Client: Which surface of the target does the binder cover?

Consultant: The target is ferrous iron transport protein A from Fusicatenibacter. The binder, a nanobody, covers a largely hydrophobic stretch of beta strands and the helices beside them, with arginines at one end.

Client: Here is the target sequence: MLSLNETKAGEACTIKWMTGMPETMDYIRSCKVSEGKDVRVISRIFGGVIVSVENRRILISDDAARRIKV
And the starting nanobody: QVQLQESGGGLVQPGGSLRLSCAASGRISSGYSTSWFRQAPGKEREFVAVAFSDGGRTFYADSVQGRFTVSRDDAKNTVYLQMNSLKPEDTAVYYCAILERHGDIYLFAYWGQGTQVTVSA

Modelled complex:
Amino acid sequence: MLSLNETKAGEACTIKWMTGMPETMDYIRSCKVSEGKDVRVISRIFGGVIVSVENRRILISDDAARRIKV
Amino acid sequence: QVQLQESGGGLVQPGGSLRLSCAASGRISSGYSTSWFRQAPGKEREFVAVAFSDGGRTFYADSVQGRFTVSRDDAKNTVYLQMNSLKPEDTAVYYCAILERHGDIYLFAYWGQGTQVTVSA
Repeated sequence: MLSLNETKAGEACTIKWMTGMPETMDYIRSCKVSEGKDVRVISRIFGGVIVSVENRRILISDDAARRIKV
Repeated sequence: QVQLQESGGGLVQPGGSLRLSCAASGRISSGYSTSWFRQAPGKEREFVAVAFSDGGRTFYADSVQGRFTVSRDDAKNTVYLQMNSLKPEDTAVYYCAILERHGDIYLFAYWGQGTQVTVSA
């Protein structure tokens, strides 16, 4: 099992589960990042990961990305 | 609502340079974070660079590191991408984007229409 911050650029993943404070996870879900969604990892930068979900680009901090399992 | 307009694209020989501009207008808070992406024909739009509003932190894709530089002119609400040592693989439509911060994530919320950069002999 990997967290989202452990993925490589170019990988396609399906989100297995997400944990964290409800406020943080509500924001992430409002960006269409939720359990069962397919994501493509676009790039990794220092401190975060850029993903594509349903044609939206989102930069997710490493802290939040550790709490998203794929 | 924010509108973005890229400019400065064109045809250039390998080894040449171009400077792209991204002018932002509309309801923008001062100190916005910006990014550049590019899309070659038949490929997914890929990350080029991001410049965060705080502290001037910038990050670049490995393929452009050392050749491309982001800068900004806050008085004009304009961001620049200086592209040096251009290669044929840099050929793409270049898009600028503005990031909206939501806690631990940034949404790439606003995008320009793109400007074509072509690098060929």
How do they meet?

Consultant: All structures and outcomes here come from computation, not from laboratory measurement. Numbering is sequential along each chain, without an antibody scheme. The binder's CDR3 runs along the target's R57 to S61, pairing backbone to backbone. CDR2 lies over the target's I45 and F46, while the binder's framework E44 forms a salt bridge with target R40. Each trial is compared with the baseline, the best design up to that point.

Client: The first trial is L99I/Y106S/F108I, all in CDR3. What happens?

Consultant: L99 only grazes target L59, while Y106 rests on it and pairs with its backbone. F108 lies against target I50, R57, I58 and L59, also pairing with the R57 backbone. Predicted affinity is far lower, and no reliable binding arrangement emerges. Losing both rings probably uncovers the hydrophobic strand, though the replacements cannot be judged separately.

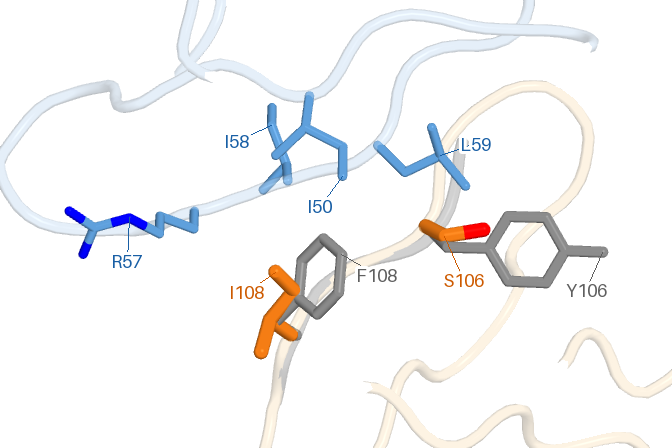
F108I and Y106S near target I50, R57, I58 and L59, with old side chains gray, new ones orange and target residues blue. Only one of the repeated predictions is pictured each time, with dashes for its possible hydrogen bonds; only those that persist from model to model count as bonds in the text.

Client: What about F59L/D104Q/F108Y?

Consultant: F59, in CDR2, covers target I45 and F46. D104, in CDR3, hydrogen-bonds to target S61 and touches A64, near the like-charged D63. F108 sits on the strand as before. Predicted affinity is about the same. The leucine keeps both neighbors, Q104 hydrogen-bonds to target D63, and Y108 retains only R57. Gains and losses may cancel.

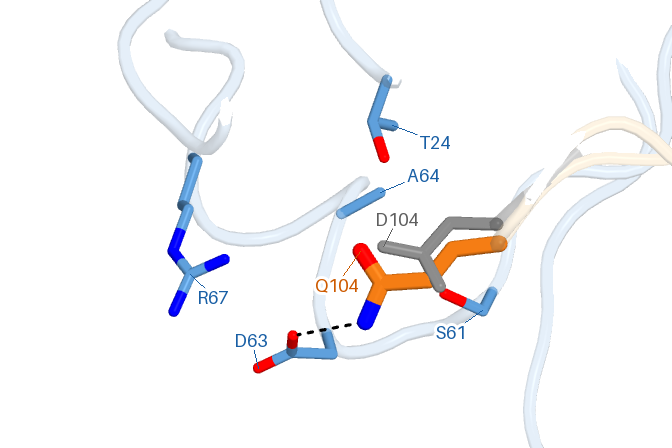
D104Q with target S61, D63, A64 and R67.

Client: And D104E alone?

Consultant: This lengthens the acid that sits by target S61, D63 and A64. The calculation shows no real preference. E104 reaches a salt bridge with target R67 and a hydrogen bond to the A64 backbone, but remains close to D63. Lingering repulsion and exposure to water may offset the new bonds.

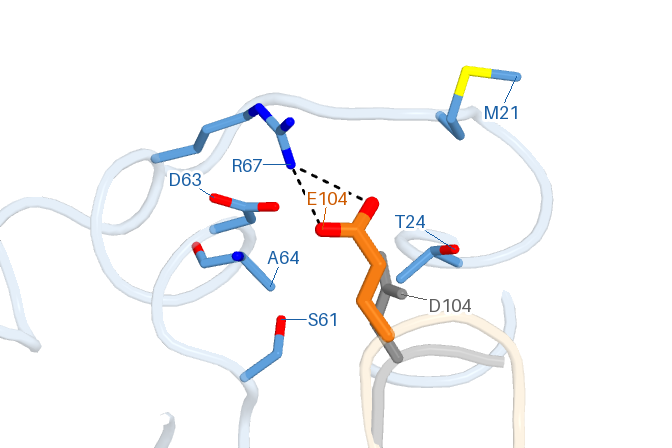
D104E with target S61, D63, A64 and R67.

Client: What does I28V do in the binder's CDR1?

Consultant: The binder's I28 has no lasting contact with the target. Predicted affinity is essentially unchanged. Valine makes none either, so the missing methyl group probably lies outside the interface.

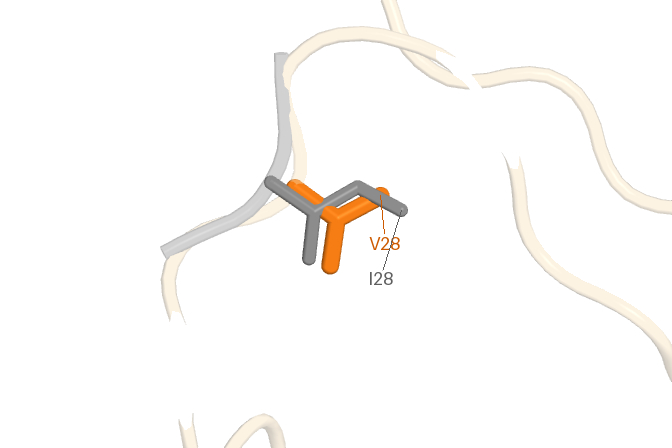
The binder's I28V, with no target residue near enough to draw.

Client: How does I105Y fare?

Consultant: I105, in CDR3, sits between the target's helix residues Y27 and I28 and strand residues I58 and I60. The variant is a better predicted binder and becomes the baseline. Tyrosine gives up Y27 but adds target T24, M25, A64 and I68, and the binder's L107 now meets target I58. Reaching further across this hydrophobic groove plausibly explains the gain.

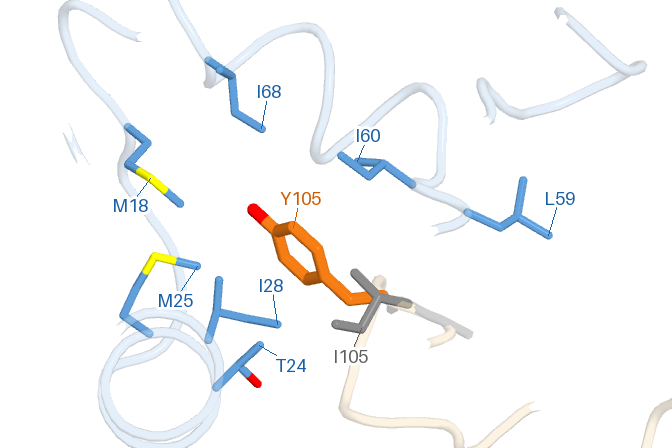
I105Y among target T24, M25, I28, I60 and I68.

Client: Next is F52V/F59Q/G103L.

Consultant: In CDR2, F52 contacts target I45 and L59, and F59 covers I45 and F46. G103, in CDR3, just brushes target T24. The set is strongly disfavored by the calculation, which finds no dependable complex. Stripping the rings from a greasy patch could be responsible, as could a bulky leucine where the loop has a flexible glycine.

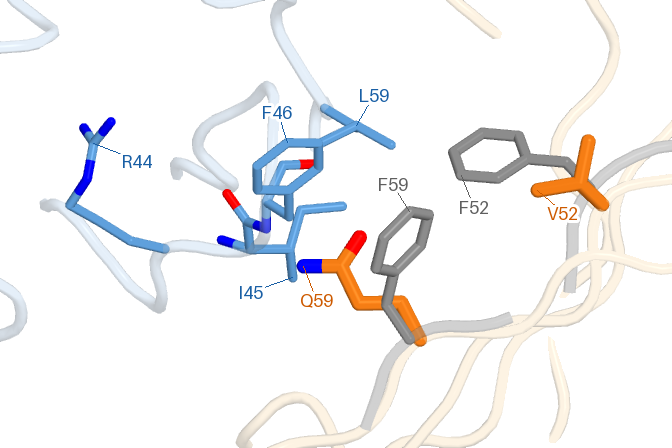
F59Q and F52V laid onto the earlier design's pose, near target I45, F46 and L59.

Client: What about L99D?

Consultant: L99 makes only marginal contact with target L59. Predicted affinity decreases sharply, and the binder has no convincing placement. So small a contact hardly explains that. The leucine may support CDR3 from within, where a charge would be costly to bury.

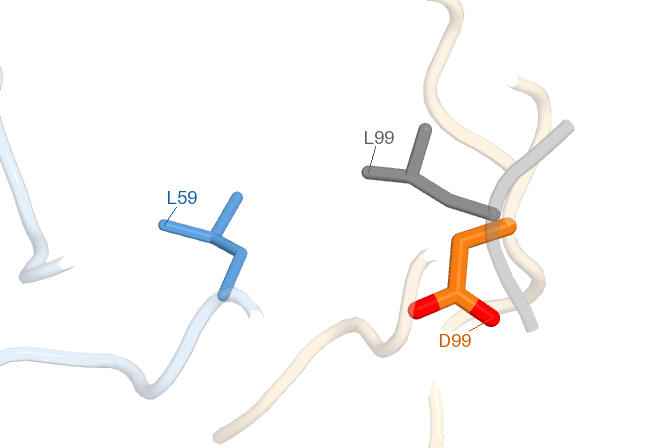
L99D beside target L59.

Client: And S33D/D104P/Y105V?

Consultant: S33, in CDR1, has no steady partner on the target. In this baseline D104 pairs with the target's S61 backbone, touches A64 and forms a salt bridge with R67, while Y105 spans the groove. Predicted affinity increases, and all three replacements are carried forward. D33 stays clear of the target. P104 keeps the S61 pairing and meets T24 and A64, and V105 contacts Y27, I28 and I58. Proline may stiffen the loop in its bound shape, compensating for the smaller valine, but no replacement can be credited alone.

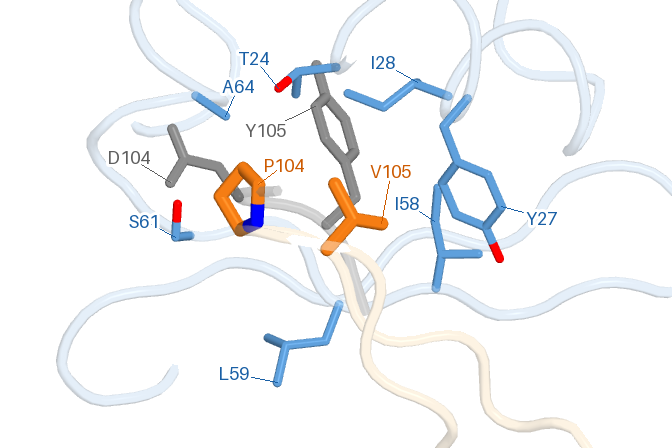
Y105V and D104P with target T24, Y27, I28, I58, S61 and A64.

Client: What does Y106P do?

Consultant: Y106 lies on target L59 and hydrogen-bonds to it, backbone to backbone. The variant is a much poorer predicted binder, without a trustworthy docked structure. Proline lacks an amide hydrogen and restricts the backbone, so it likely disrupts the strand pairing as well as removing the aromatic ring.

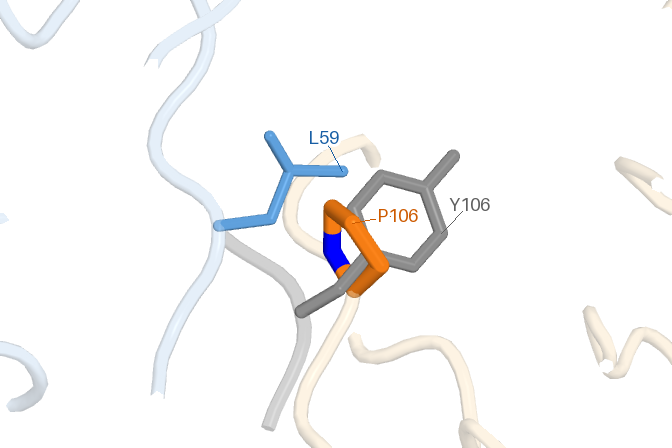
Y106P laid onto the earlier design's pose, beside target L59.

Client: How about F108L?

Consultant: F108 covers target I50 and the stretch from R57 to L59. Predicted affinity is far lower with leucine, and the complex cannot be placed with confidence. Hydrophobicity alone seems insufficient: this site probably needs a broad, flat ring.

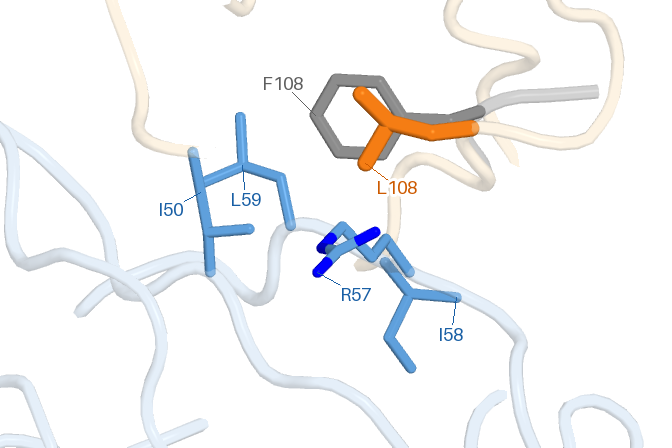
F108L with target I50, R57, I58 and L59.

Client: And F59Y?

Consultant: F59 rests against target I45 and F46. The variant is about as good a predicted binder as the baseline, which stays. Tyrosine keeps the same neighbors, and its hydroxyl apparently neither finds a partner nor gets in the way.

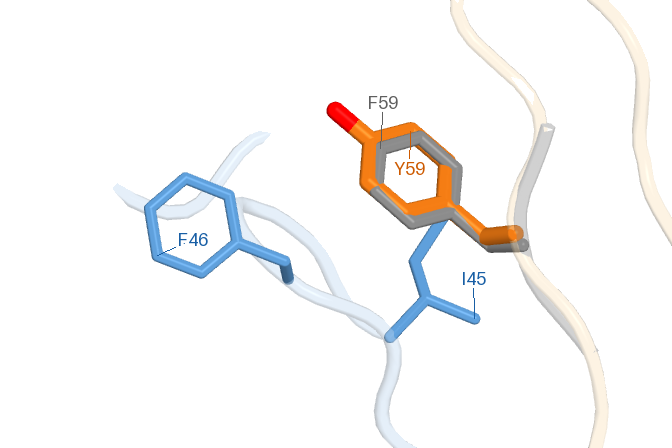
F59Y against target I45 and F46.

Client: What comes of P104S/Y106F/F108Y?

Consultant: P104 touches target T24 and A64 and bonds to S61, Y106 lies on L59, and F108 covers I50 and R57 to L59. Predicted affinity is lower. The backbone pairing survives and F106 stays on L59, but S104 loses T24 and A64, and Y108 loses L59. Thinner packing, perhaps with a looser loop, is the likely cost. Since F108Y also appears in an earlier neutral combination, it cannot simply take the blame.

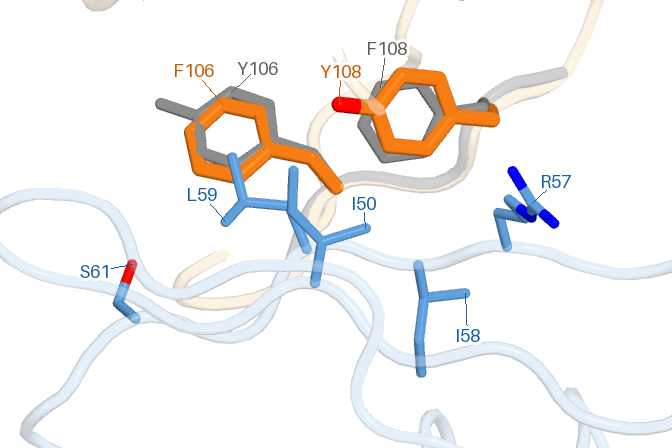
F108Y and Y106F with target I50, R57, I58 and L59.

Client: Then F59P/Y106F/L107F?

Consultant: F59 covers target I45 and F46, Y106 sits on L59, and L107, also in CDR3, touches I58. The calculation heavily disfavors this combination. P59 loses F46, F106 holds its place, and F107 adds target C31 and R56. Other contacts shift, with the binder's V105 leaving target I28 and its W111 leaving target R57. Proline may distort CDR2, or the larger F107 may displace CDR3.

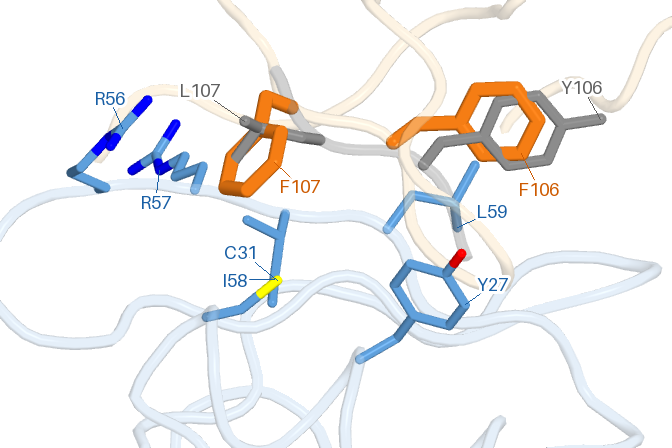
L107F and Y106F with target C31, R56, I58 and L59.

Client: What about F59L/L99I/H102F?

Consultant: F59 lies over target I45 and F46, L99 has no steady target contact in this baseline, and H102, in CDR3, leans on target Y27. The result is a poorer predicted binder. F102 keeps Y27 and adds E23, I99 remains out of contact, and the leucine at 59 now scarcely reaches its neighbors. The binder's F47, F52 and V105 lose target S43, L59 and I58, respectively. That suggests a general loosening, with no single cause established.

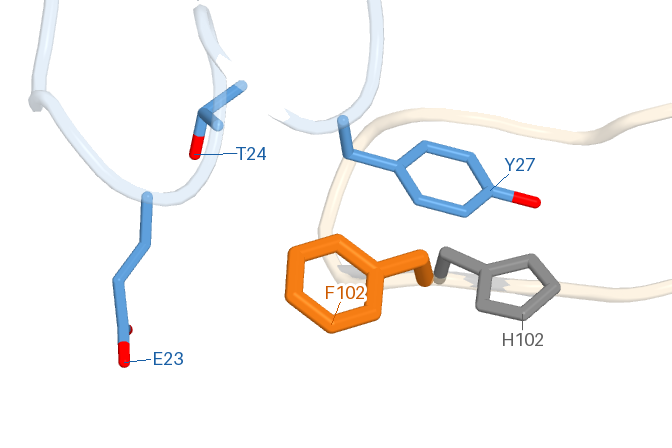
H102F beside target E23, T24 and Y27.

Client: And F108K?

Consultant: This puts a lysine where the ring meets target I50, R57, I58 and L59. Predicted affinity decreases greatly, and no credible complex forms in the model. A flexible, positive side chain probably suits neither the hydrophobic residues nor the arginine.

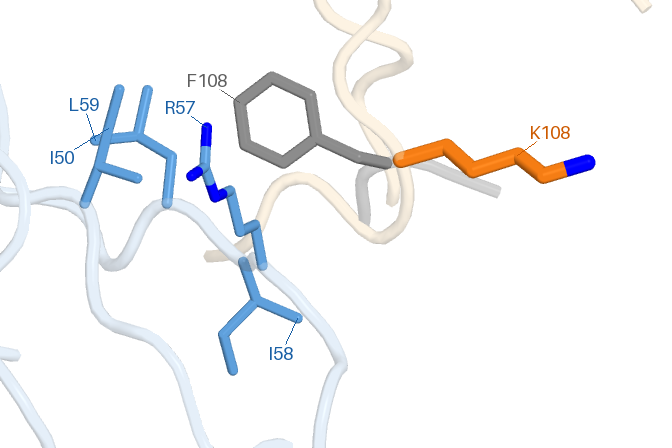
F108K with target I50, R57, I58 and L59.

Client: How does H102V do?

Consultant: H102 rests against Y27 on the target's helix. Valine makes a far poorer predicted binder. It still touches Y27 and adds C31, while the binder's V105 loses Y27 and gains I60. The contacts do not explain so large a drop, though a beta-branched residue may reshape the loop.

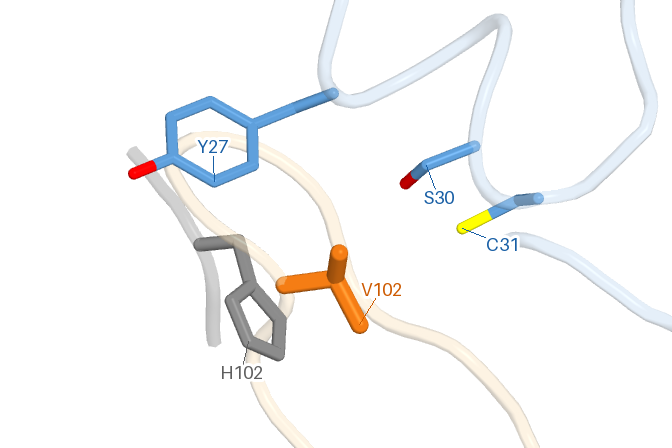
H102V near target Y27, S30 and C31.

Client: What happens with F52K/V105I/F108L?

Consultant: F52 contacts target L59, V105 touches Y27, I28 and I58, and F108 covers I50 and the adjoining strand. Predicted affinity is much lower, with no reliable binding geometry. F108L does comparable damage alone, so it could account for this, leaving the other replacements unjudged.

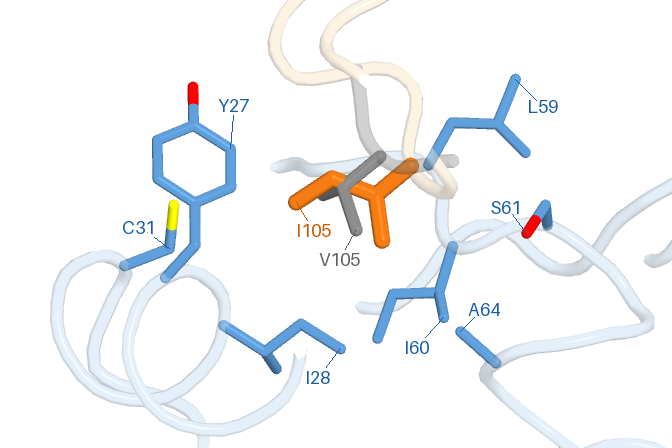
V105I among target Y27, I28, I60 and A64.

Client: Which design is best overall?

Consultant: The one from the eighth trial, which differs from the start by S33D/D104P/I105V. Its predicted affinity is far higher than the starting nanobody's, and its interface is modelled with confidence.
Its sequence is: QVQLQESGGGLVQPGGSLRLSCAASGRISSGYDTSWFRQAPGKEREFVAVAFSDGGRTFYADSVQGRFTVSRDDAKNTVYLQMNSLKPEDTAVYYCAILERHGPVYLFAYWGQGTQVTVSA

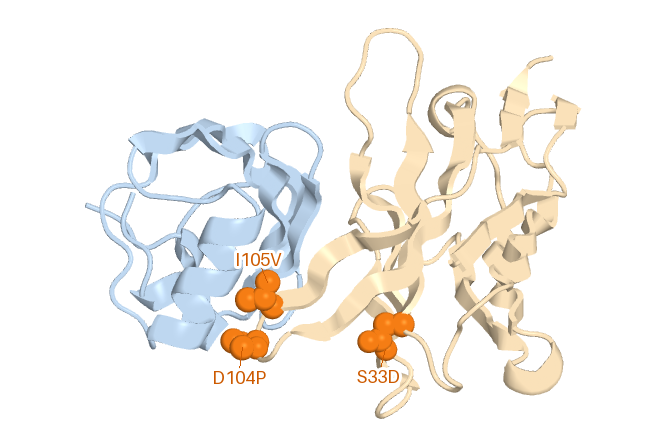
The final complex, with the target pale blue, the binder pale orange and side chains that differ from the start as orange spheres.

Client: So what does this target want from a binder?

Consultant: The predictions favor a CDR3 that pairs its backbone with target R57, L59 and S61 through binder positions 108, 106 and 104. They favor an aromatic ring at 108, with phenylalanine the safest, and support keeping one at 106. Position 105 suits a hydrophobic residue in the groove between helix and strand: tyrosine beats isoleucine, and valine serves in the best combination. That combination has proline at 104, where exchanging aspartate for glutamate brings no clear gain.

The best design also keeps H102 against target Y27, L107 against I58, F52 against L59, and a ring over I45 and F46, where phenylalanine and tyrosine at 59 do equally well. Its framework contacts, including F47 on the strands and E44 with target R40, are never varied. The predictions argue against leucine or lysine at 108, proline at 106, valine at 102, and aspartate at 99, even though that last position hardly meets the target.